User: The target is a DNA-binding protein from Gammaproteobacteria.

Target sequence: MIKERVITIIKHSGMKNPELEAQTGIGRYTWQNIRNKPERELKTEEIEAVVKLYPHYALWIASGEIAPEIGQTSPEYDEVNSKLDSRAEG

Starting binder sequence: MSEPEREIERIWALIGSTVEAAKENVKTARQRQFQRDLAEAAERRDPDGLRRVIREHPEEAADFADMAAHLSELIERLEAARRRARQ

Modelled complex:
Amino acid sequence: MIKERVITIIKHSGMKNPELEAQTGIGRYTWQNIRNKPERELKTEEIEAVVKLYPHYALWIASGEIAPEIGQTSPEYDEVNSKLDSRAEG
Amino acid sequence: MSEPEREIERIWALIGSTVEAAKENVKTARQRQFQRDLAEAAERRDPDGLRRVIREHPEEAADFADMAAHLSELIERLEAARRRARQ
């Protein structure tokens, strides 16, 4: 649930574990465990760290819902709307 | 707080996070004690203590070689940040 959405964000961002360490202050081996151990639950501080990096995904992380009219989106929403923005410009 | 002082705080958080992550990968009683000794030194904010644990337990340090190397790098960054904070 929340972990699946956090993993989706991390994969979508393309950030490797050293980058996650630099951006979050949470060590690279913690992110390695999070990615590689399906039973490893997220700690509250780890969820908070991702929300701080991507505040526009906060609602989606917590609830699975979006509210684009108030700037709360998901990676999938942004990908679709990035393509639409490209076509509108072009 | 100055930029070097913020870096010092970030580095101690990273040291703590790194040592804590090893806890999830301990398989033997000797490895568990090694991880506990590192955690105690990290809680004391004792970089010489961290170095000593790594040096004095070479088999356990080899079991966690990448982590031990990363801790050594973090300690070097810490000492550099401490020098900058004193300027």

Expert: All structures and binding effects discussed here are computed predictions, not experimental results.

User: Is the binder edit A13R likely to harm binding? Ala13 has no lasting contact with the target.

Expert: No, it likely helps, and this candidate becomes the best design so far. Arg13, on the binder's first helix, makes no lasting contact either, so the contacts don't explain the gain.

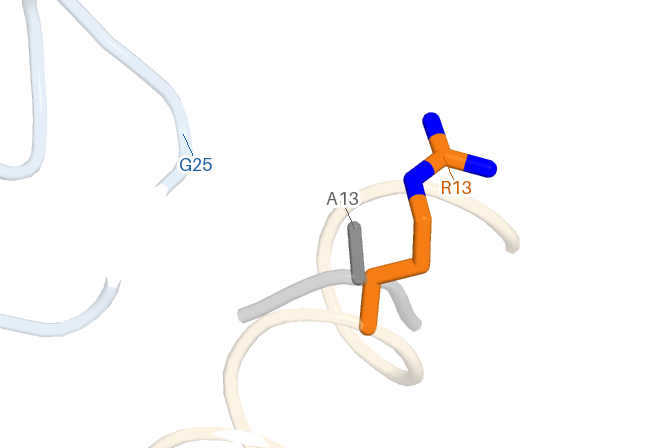
A13R is shown near target Gly25, with the old side chain gray, the new one orange and the target blue. Only one of the repeated predictions is pictured each time, with dashes for its possible hydrogen bonds; the text follows the consensus of the predictions, so the two can differ.

User: Say whether S17Y+A21L raises predicted binding. Ser17 hydrogen-bonds to the target's Gly27 backbone and Thr30. Ala21 rests against target Tyr29 and Thr30, and its backbone bonds to Asn33.

Expert: It doesn't; it lowers it sharply. No reliable binding arrangement emerges. Both edits add bulk where the first helix lies close to the target, so crowding is plausible, though either could be responsible.

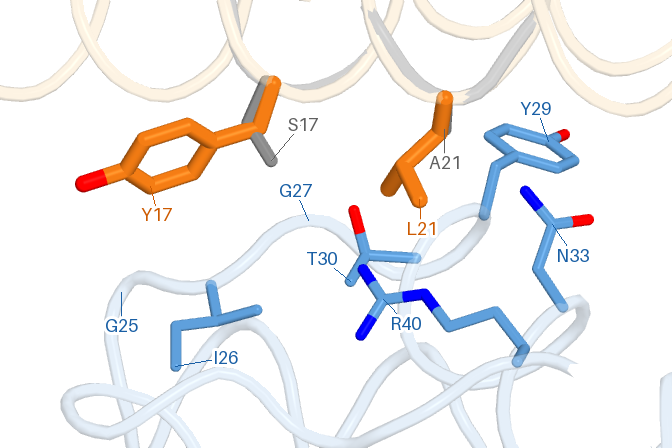
S17Y+A21L is overlaid on the earlier pose, beside target Gly27, Tyr29, Thr30 and Asn33.

User: Where does A21Q+M67S land relative to the best design so far? It replaces the same alanine, plus Met67, which grazes target Tyr29.

Expert: Far below it in predicted binding, with no convincing placement on the target. Glutamine may be too large for the alanine's space, but its effect can't be separated from serine's.

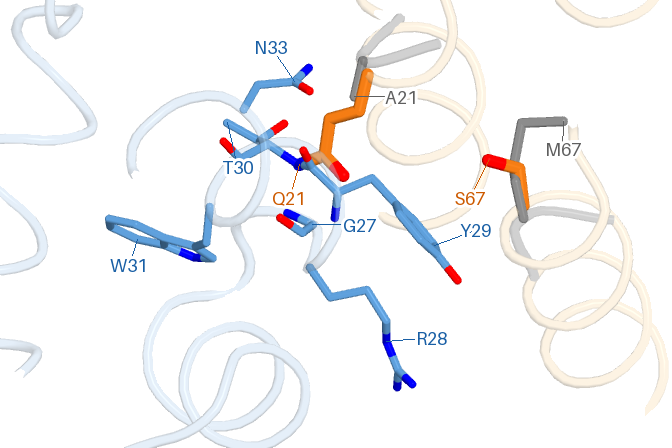
A21Q+M67S is overlaid on the earlier pose, near target Tyr29, Thr30 and Asn33.

User: Is E24R likely to be harmful? Glu24 forms a salt bridge with target Arg40, touches and hydrogen-bonds to target Asn33, and bonds through its backbone to target Lys37.

Expert: Yes, likely very harmful. The modelled complex becomes uncertain. Reversing the charge probably trades attraction for repulsion beside the target's positive Lys37 and Arg40.

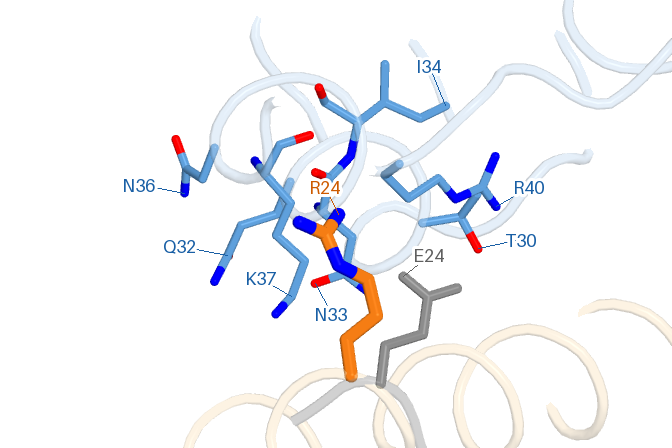
E24R is overlaid on the earlier pose, beside target Asn33, Lys37 and Arg40.

User: Say whether S17N raises predicted binding. This is the serine that bonds to target Gly27 and Thr30.

Expert: It does, and S17N is kept alongside A13R. Asn17 bonds to the same partners. Its slightly longer amide side chain may reach them with better geometry.

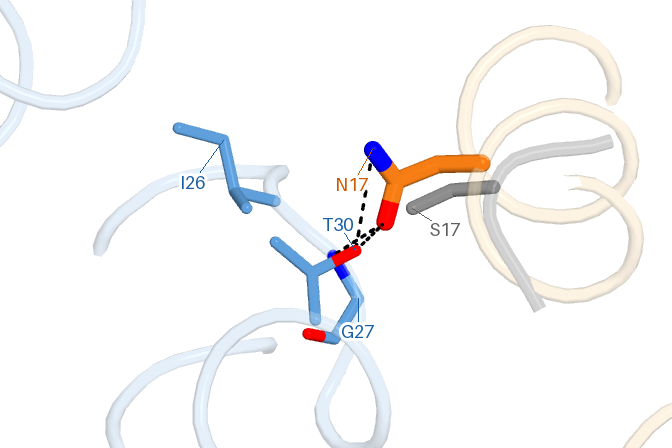
S17N is shown with target Ile26, Gly27 and Thr30.

User: Where does I11L+L71I land? Neither Ile11, on the first helix, nor Leu71, on the fifth, consistently touches the target.

Expert: Above the best design so far in the predictions, so both edits carry forward. Neither new residue engages the target, and binder Leu14 loses contact with target Gly25. The binder's own packing may shift, but neither edit can be credited alone.

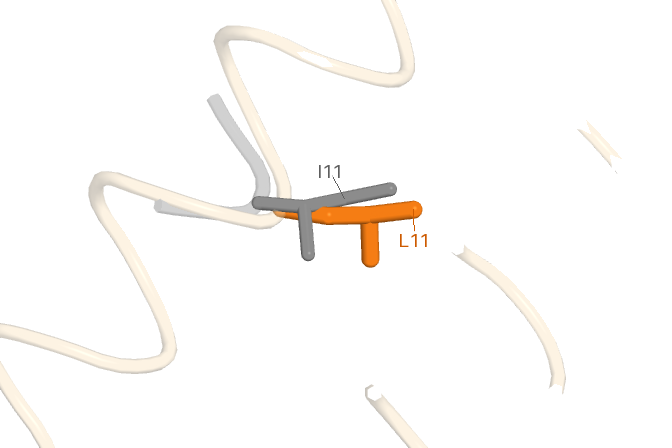
I11L is shown, with no target residue close enough to draw.

User: Is A29P likely to hurt binding? Ala29, in the binder's second helix, has no regular target partner.

Expert: No, it is likely neutral, and it isn't adopted. Pro29 has no partner either. Proline often disrupts helices, but seems tolerated here.

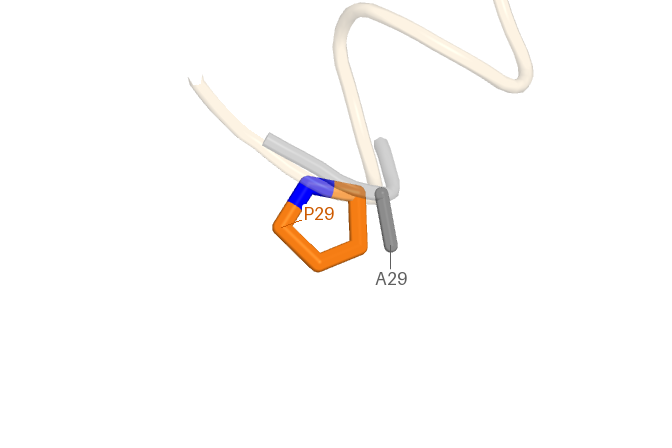
A29P is shown without nearby target residues.

User: Does P4V+A62G raise predicted binding? Pro4 and Ala62, in the first and fourth helices, lie outside the interface.

Expert: It doesn't; it lowers it. Both positions stay off the target, while binder Leu14 regains contact with target Gly25. Glycine might loosen the fourth helix, but the contacts give no clear cause.

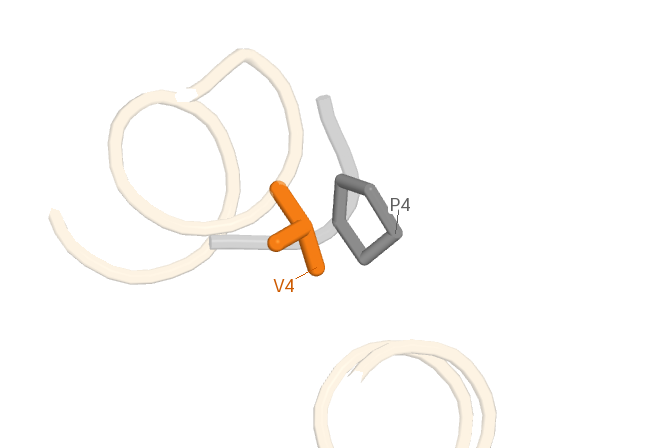
P4V is shown with no target residue in range.

User: Where does N25A+V53A land? Asn25 hydrogen-bonds to target Asn33 and Lys37, while Val53, in the third helix, has no stable target contact.

Expert: Far below the best design so far, with no dependable complex predicted. Alanine can't make side-chain hydrogen bonds, and shrinking the valine could weaken the binder's fold. Either might account for the drop.

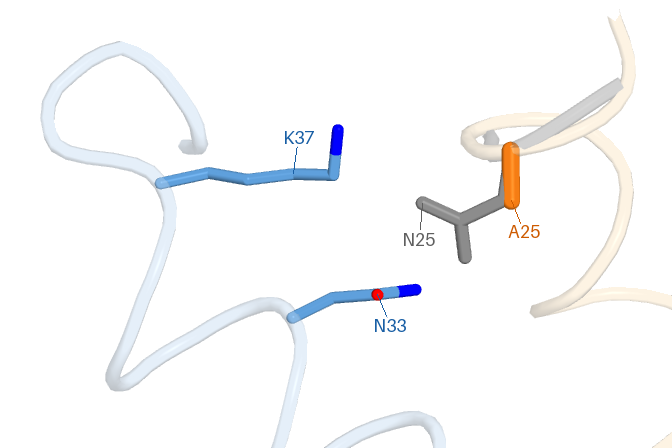
N25A is overlaid on the earlier pose, beside target Asn33 and Lys37.

User: Is the reversal N17S likely to be harmful? Asn17 bonds to the target's Gly27 backbone and Thr30.

Expert: Yes, likely very harmful. Ser17 keeps only the bond to Gly27. Binder His70 also stops packing against target Glu21, and binder Leu14 touches target Gly25 again. Serine reaches both partners in the starting design, so asparagine seems to bridge them more dependably.

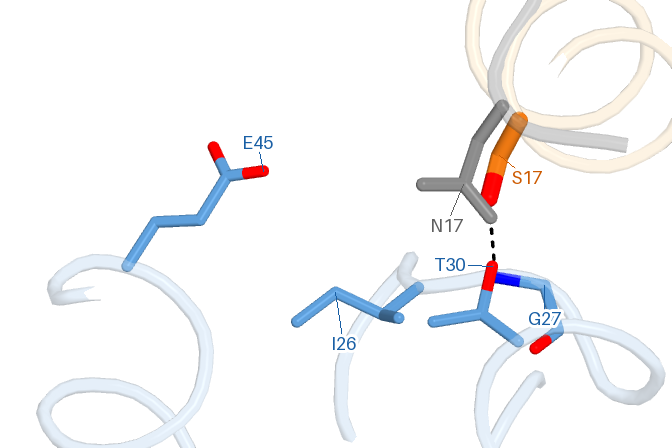
N17S is shown with target Ile26, Gly27, Thr30 and Glu45.

User: Say whether V26P+K27L raises predicted binding. Val26 and Lys27 sit in the loop after the first helix, without persistent target contacts.

Expert: It doesn't; it lowers it greatly, leaving the binder's placement unresolved. The altered loop may position the helices differently, though direct contacts offer no explanation.

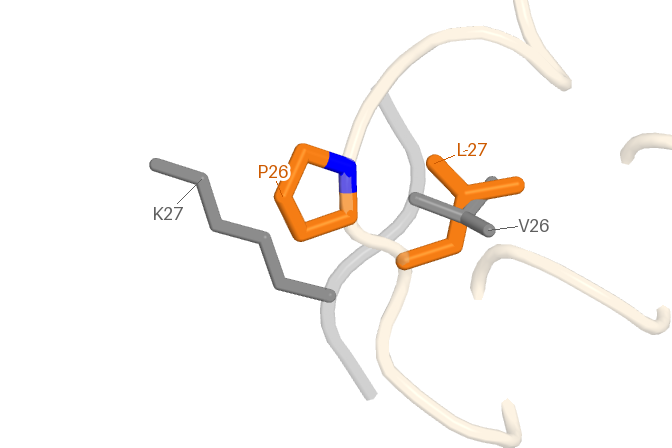
V26P+K27L is shown with no target residue nearby.

User: Where does Q35N land? Gln35, in the second helix, doesn't engage the target.

Expert: On par with the best design so far in predicted binding, so Gln35 stays. Asn35 is also off the interface. Elsewhere, binder Glu24 shifts its packing from target Asn33 to Arg40, and binder Thr18 and Ala21 lose their packing against target Tyr29 and Thr30, respectively, with little apparent net effect.

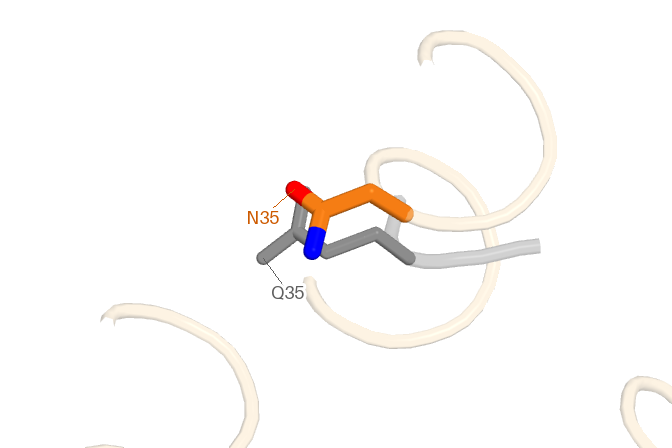
Q35N is shown without neighboring target residues.

User: Is E76R likely to harm binding? Glu76, on the fifth helix, makes no sustained target contact.

Expert: Yes, likely by a large margin. Arg76 makes none either. Binder His70 loses its packing against target Glu21, and binder Leu14 picks up target Gly25. The charge reversal may act indirectly, but these small shifts don't explain so large a loss.

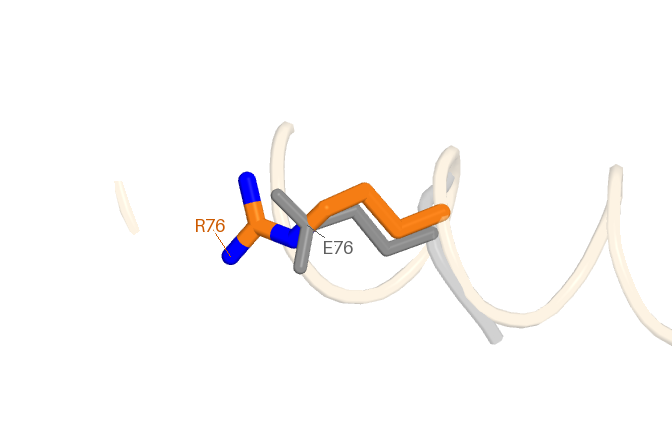
E76R is shown with no target residue close by.

User: Say whether A21N raises predicted binding. Ala21 nestles against target Tyr29 and Thr30, with its backbone bonded to target Asn33.

Expert: It doesn't; it lowers it steeply, and no well-defined complex remains. This candidate isolates position 21. In line with the paired edits carrying leucine or glutamine there, it suggests room for only a small side chain.

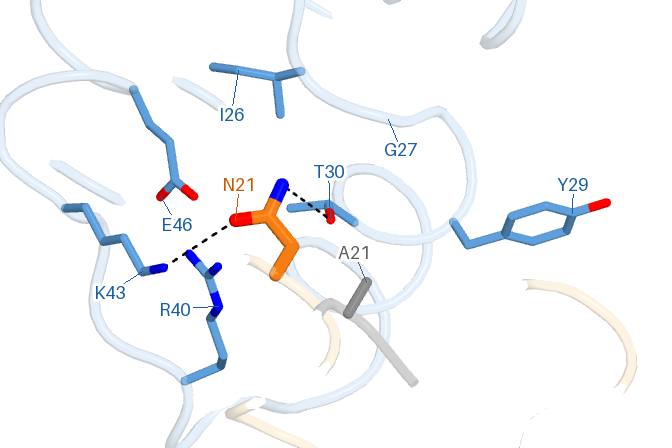
A21N is shown with target Tyr29, Thr30, Arg40 and Lys43.

User: Where does L14N land? Leu14, on the first helix, leans against target Glu21.

Expert: Far below the best design so far, with no trustworthy fit predicted. Leucine probably covers the nonpolar stretch of the glutamate side chain, a job that suits the polar asparagine poorly.

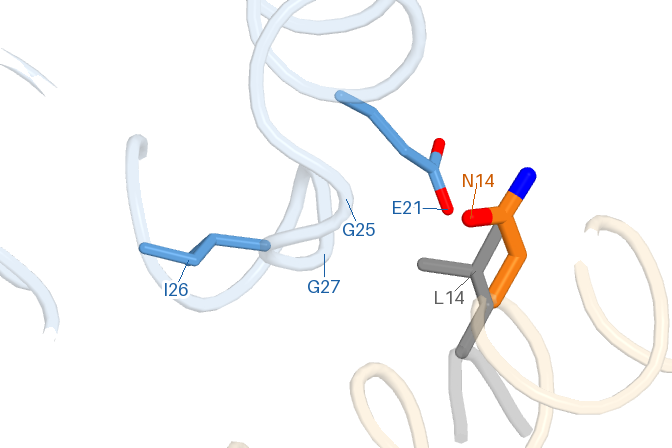
L14N is shown with target Glu21, Gly25, Ile26 and Gly27.

User: Is M67W+H70Q likely to be harmful? On the fifth helix, Met67 lies against target Tyr29. His70 touches target Glu21, Arg28 and Tyr29 and hydrogen-bonds to the first two.

Expert: Yes, likely very harmful. The binder has no clear modelled position. Tryptophan may crowd target Tyr29, or glutamine may fail to replace the histidine ring's combination of packing and hydrogen bonding.

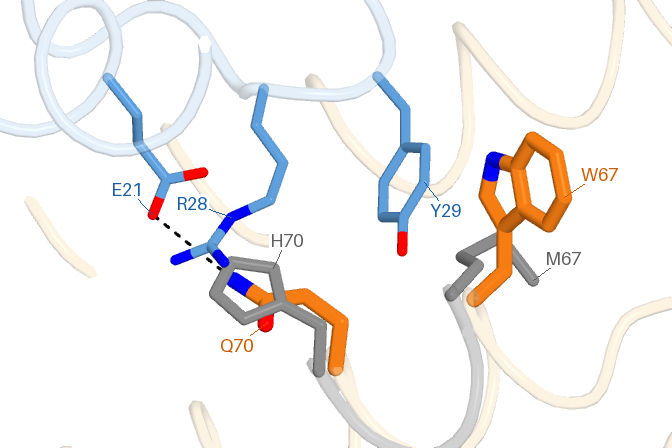
M67W+H70Q is shown with target Glu21, Arg28 and Tyr29.

User: Does E24W+S72E raise predicted binding? Glu24 has its salt bridge to target Arg40, and touches and bonds to target Asn33. Ser72, on the fifth helix, has no regular target partner.

Expert: It does, and both edits are kept. Trp24 spreads across target Asn33, Lys37, Glu39 and Arg40, while Glu72 stays off the interface. Binder Ala21 and His70 lose their packing against target Thr30 and Glu21, respectively. The broad ring may more than repay the lost salt bridge by lying along those mostly long side chains, though S72E could also contribute.

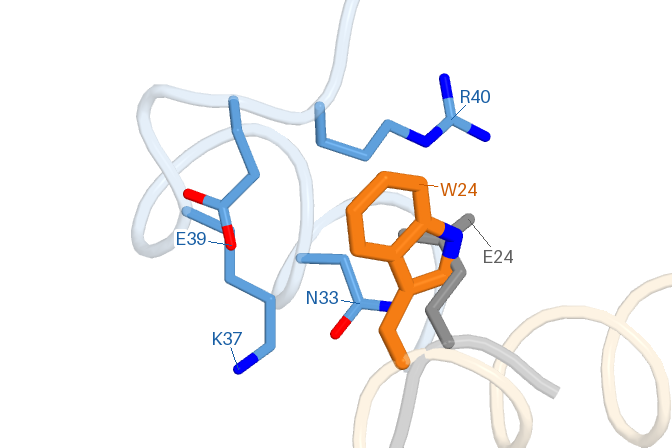
E24W is shown with target Asn33, Lys37, Glu39 and Arg40.

User: Where does L14S+W24N land? Leu14 touches target Glu21, and Trp24 covers the patch just described.

Expert: Far below the best design so far, with no credible binding arrangement predicted. Both edits replace large nonpolar surfaces with small polar groups, probably removing useful packing. The loss is consistent with L14N, so W24N's share is unknown.

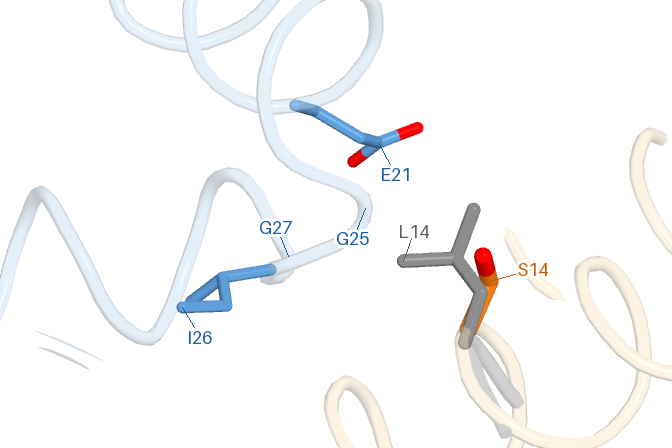
L14S is overlaid on the earlier pose, near target Glu21, Gly25, Ile26 and Gly27.

User: Which design is best overall?

Expert: The one carrying I11L+A13R+S17N+E24W+L71I+S72E. Its predicted binding is far better than the starting design's, and its interface is modelled with confidence.

Final binder sequence: MSEPEREIERLWRLIGNTVEAAKWNVKTARQRQFQRDLAEAAERRDPDGLRRVIREHPEEAADFADMAAHIEELIERLEAARRRARQ

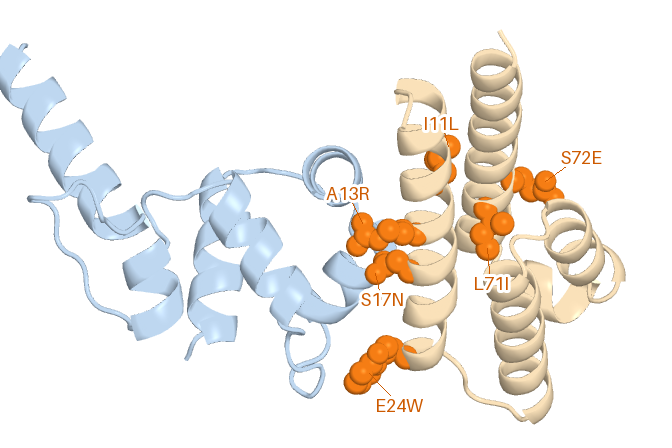
The whole final complex is shown with the target pale blue, the binder pale orange and the side chains that differ from the start as orange spheres.

User: What does this target want from a binder?

Expert: The predictions favor an interface carried by two helices. On the binder's first helix, they favor nonpolar leucine at 14 against target Glu21, asparagine at 17 bridging target Gly27 and Thr30, and small alanine at 21 against target Tyr29. At 24, a broad aromatic ring appears to suit the target's Asn33, Lys37, Glu39 and Arg40, although that gain comes paired with S72E. Binder Thr18 also touches target Tyr29, and binder Glu20 forms a salt bridge with target Lys43, but no edit tests either.

On the fifth helix, binder Asp66, Met67 and His70 gather around target Tyr29, with His70 also bonding to target Glu21 and Arg28. Keeping this group looks prudent, though no edit isolates its members.

The predictions disfavor larger side chains at 21, small polar ones at 14, a return to serine at 17, and arginine at 24 or 76. They also disfavor the pairs N25A+V53A, V26P+K27L and, less severely, P4V+A62G. Positions away from the interface deserve care too, since edits there move predicted binding in both directions.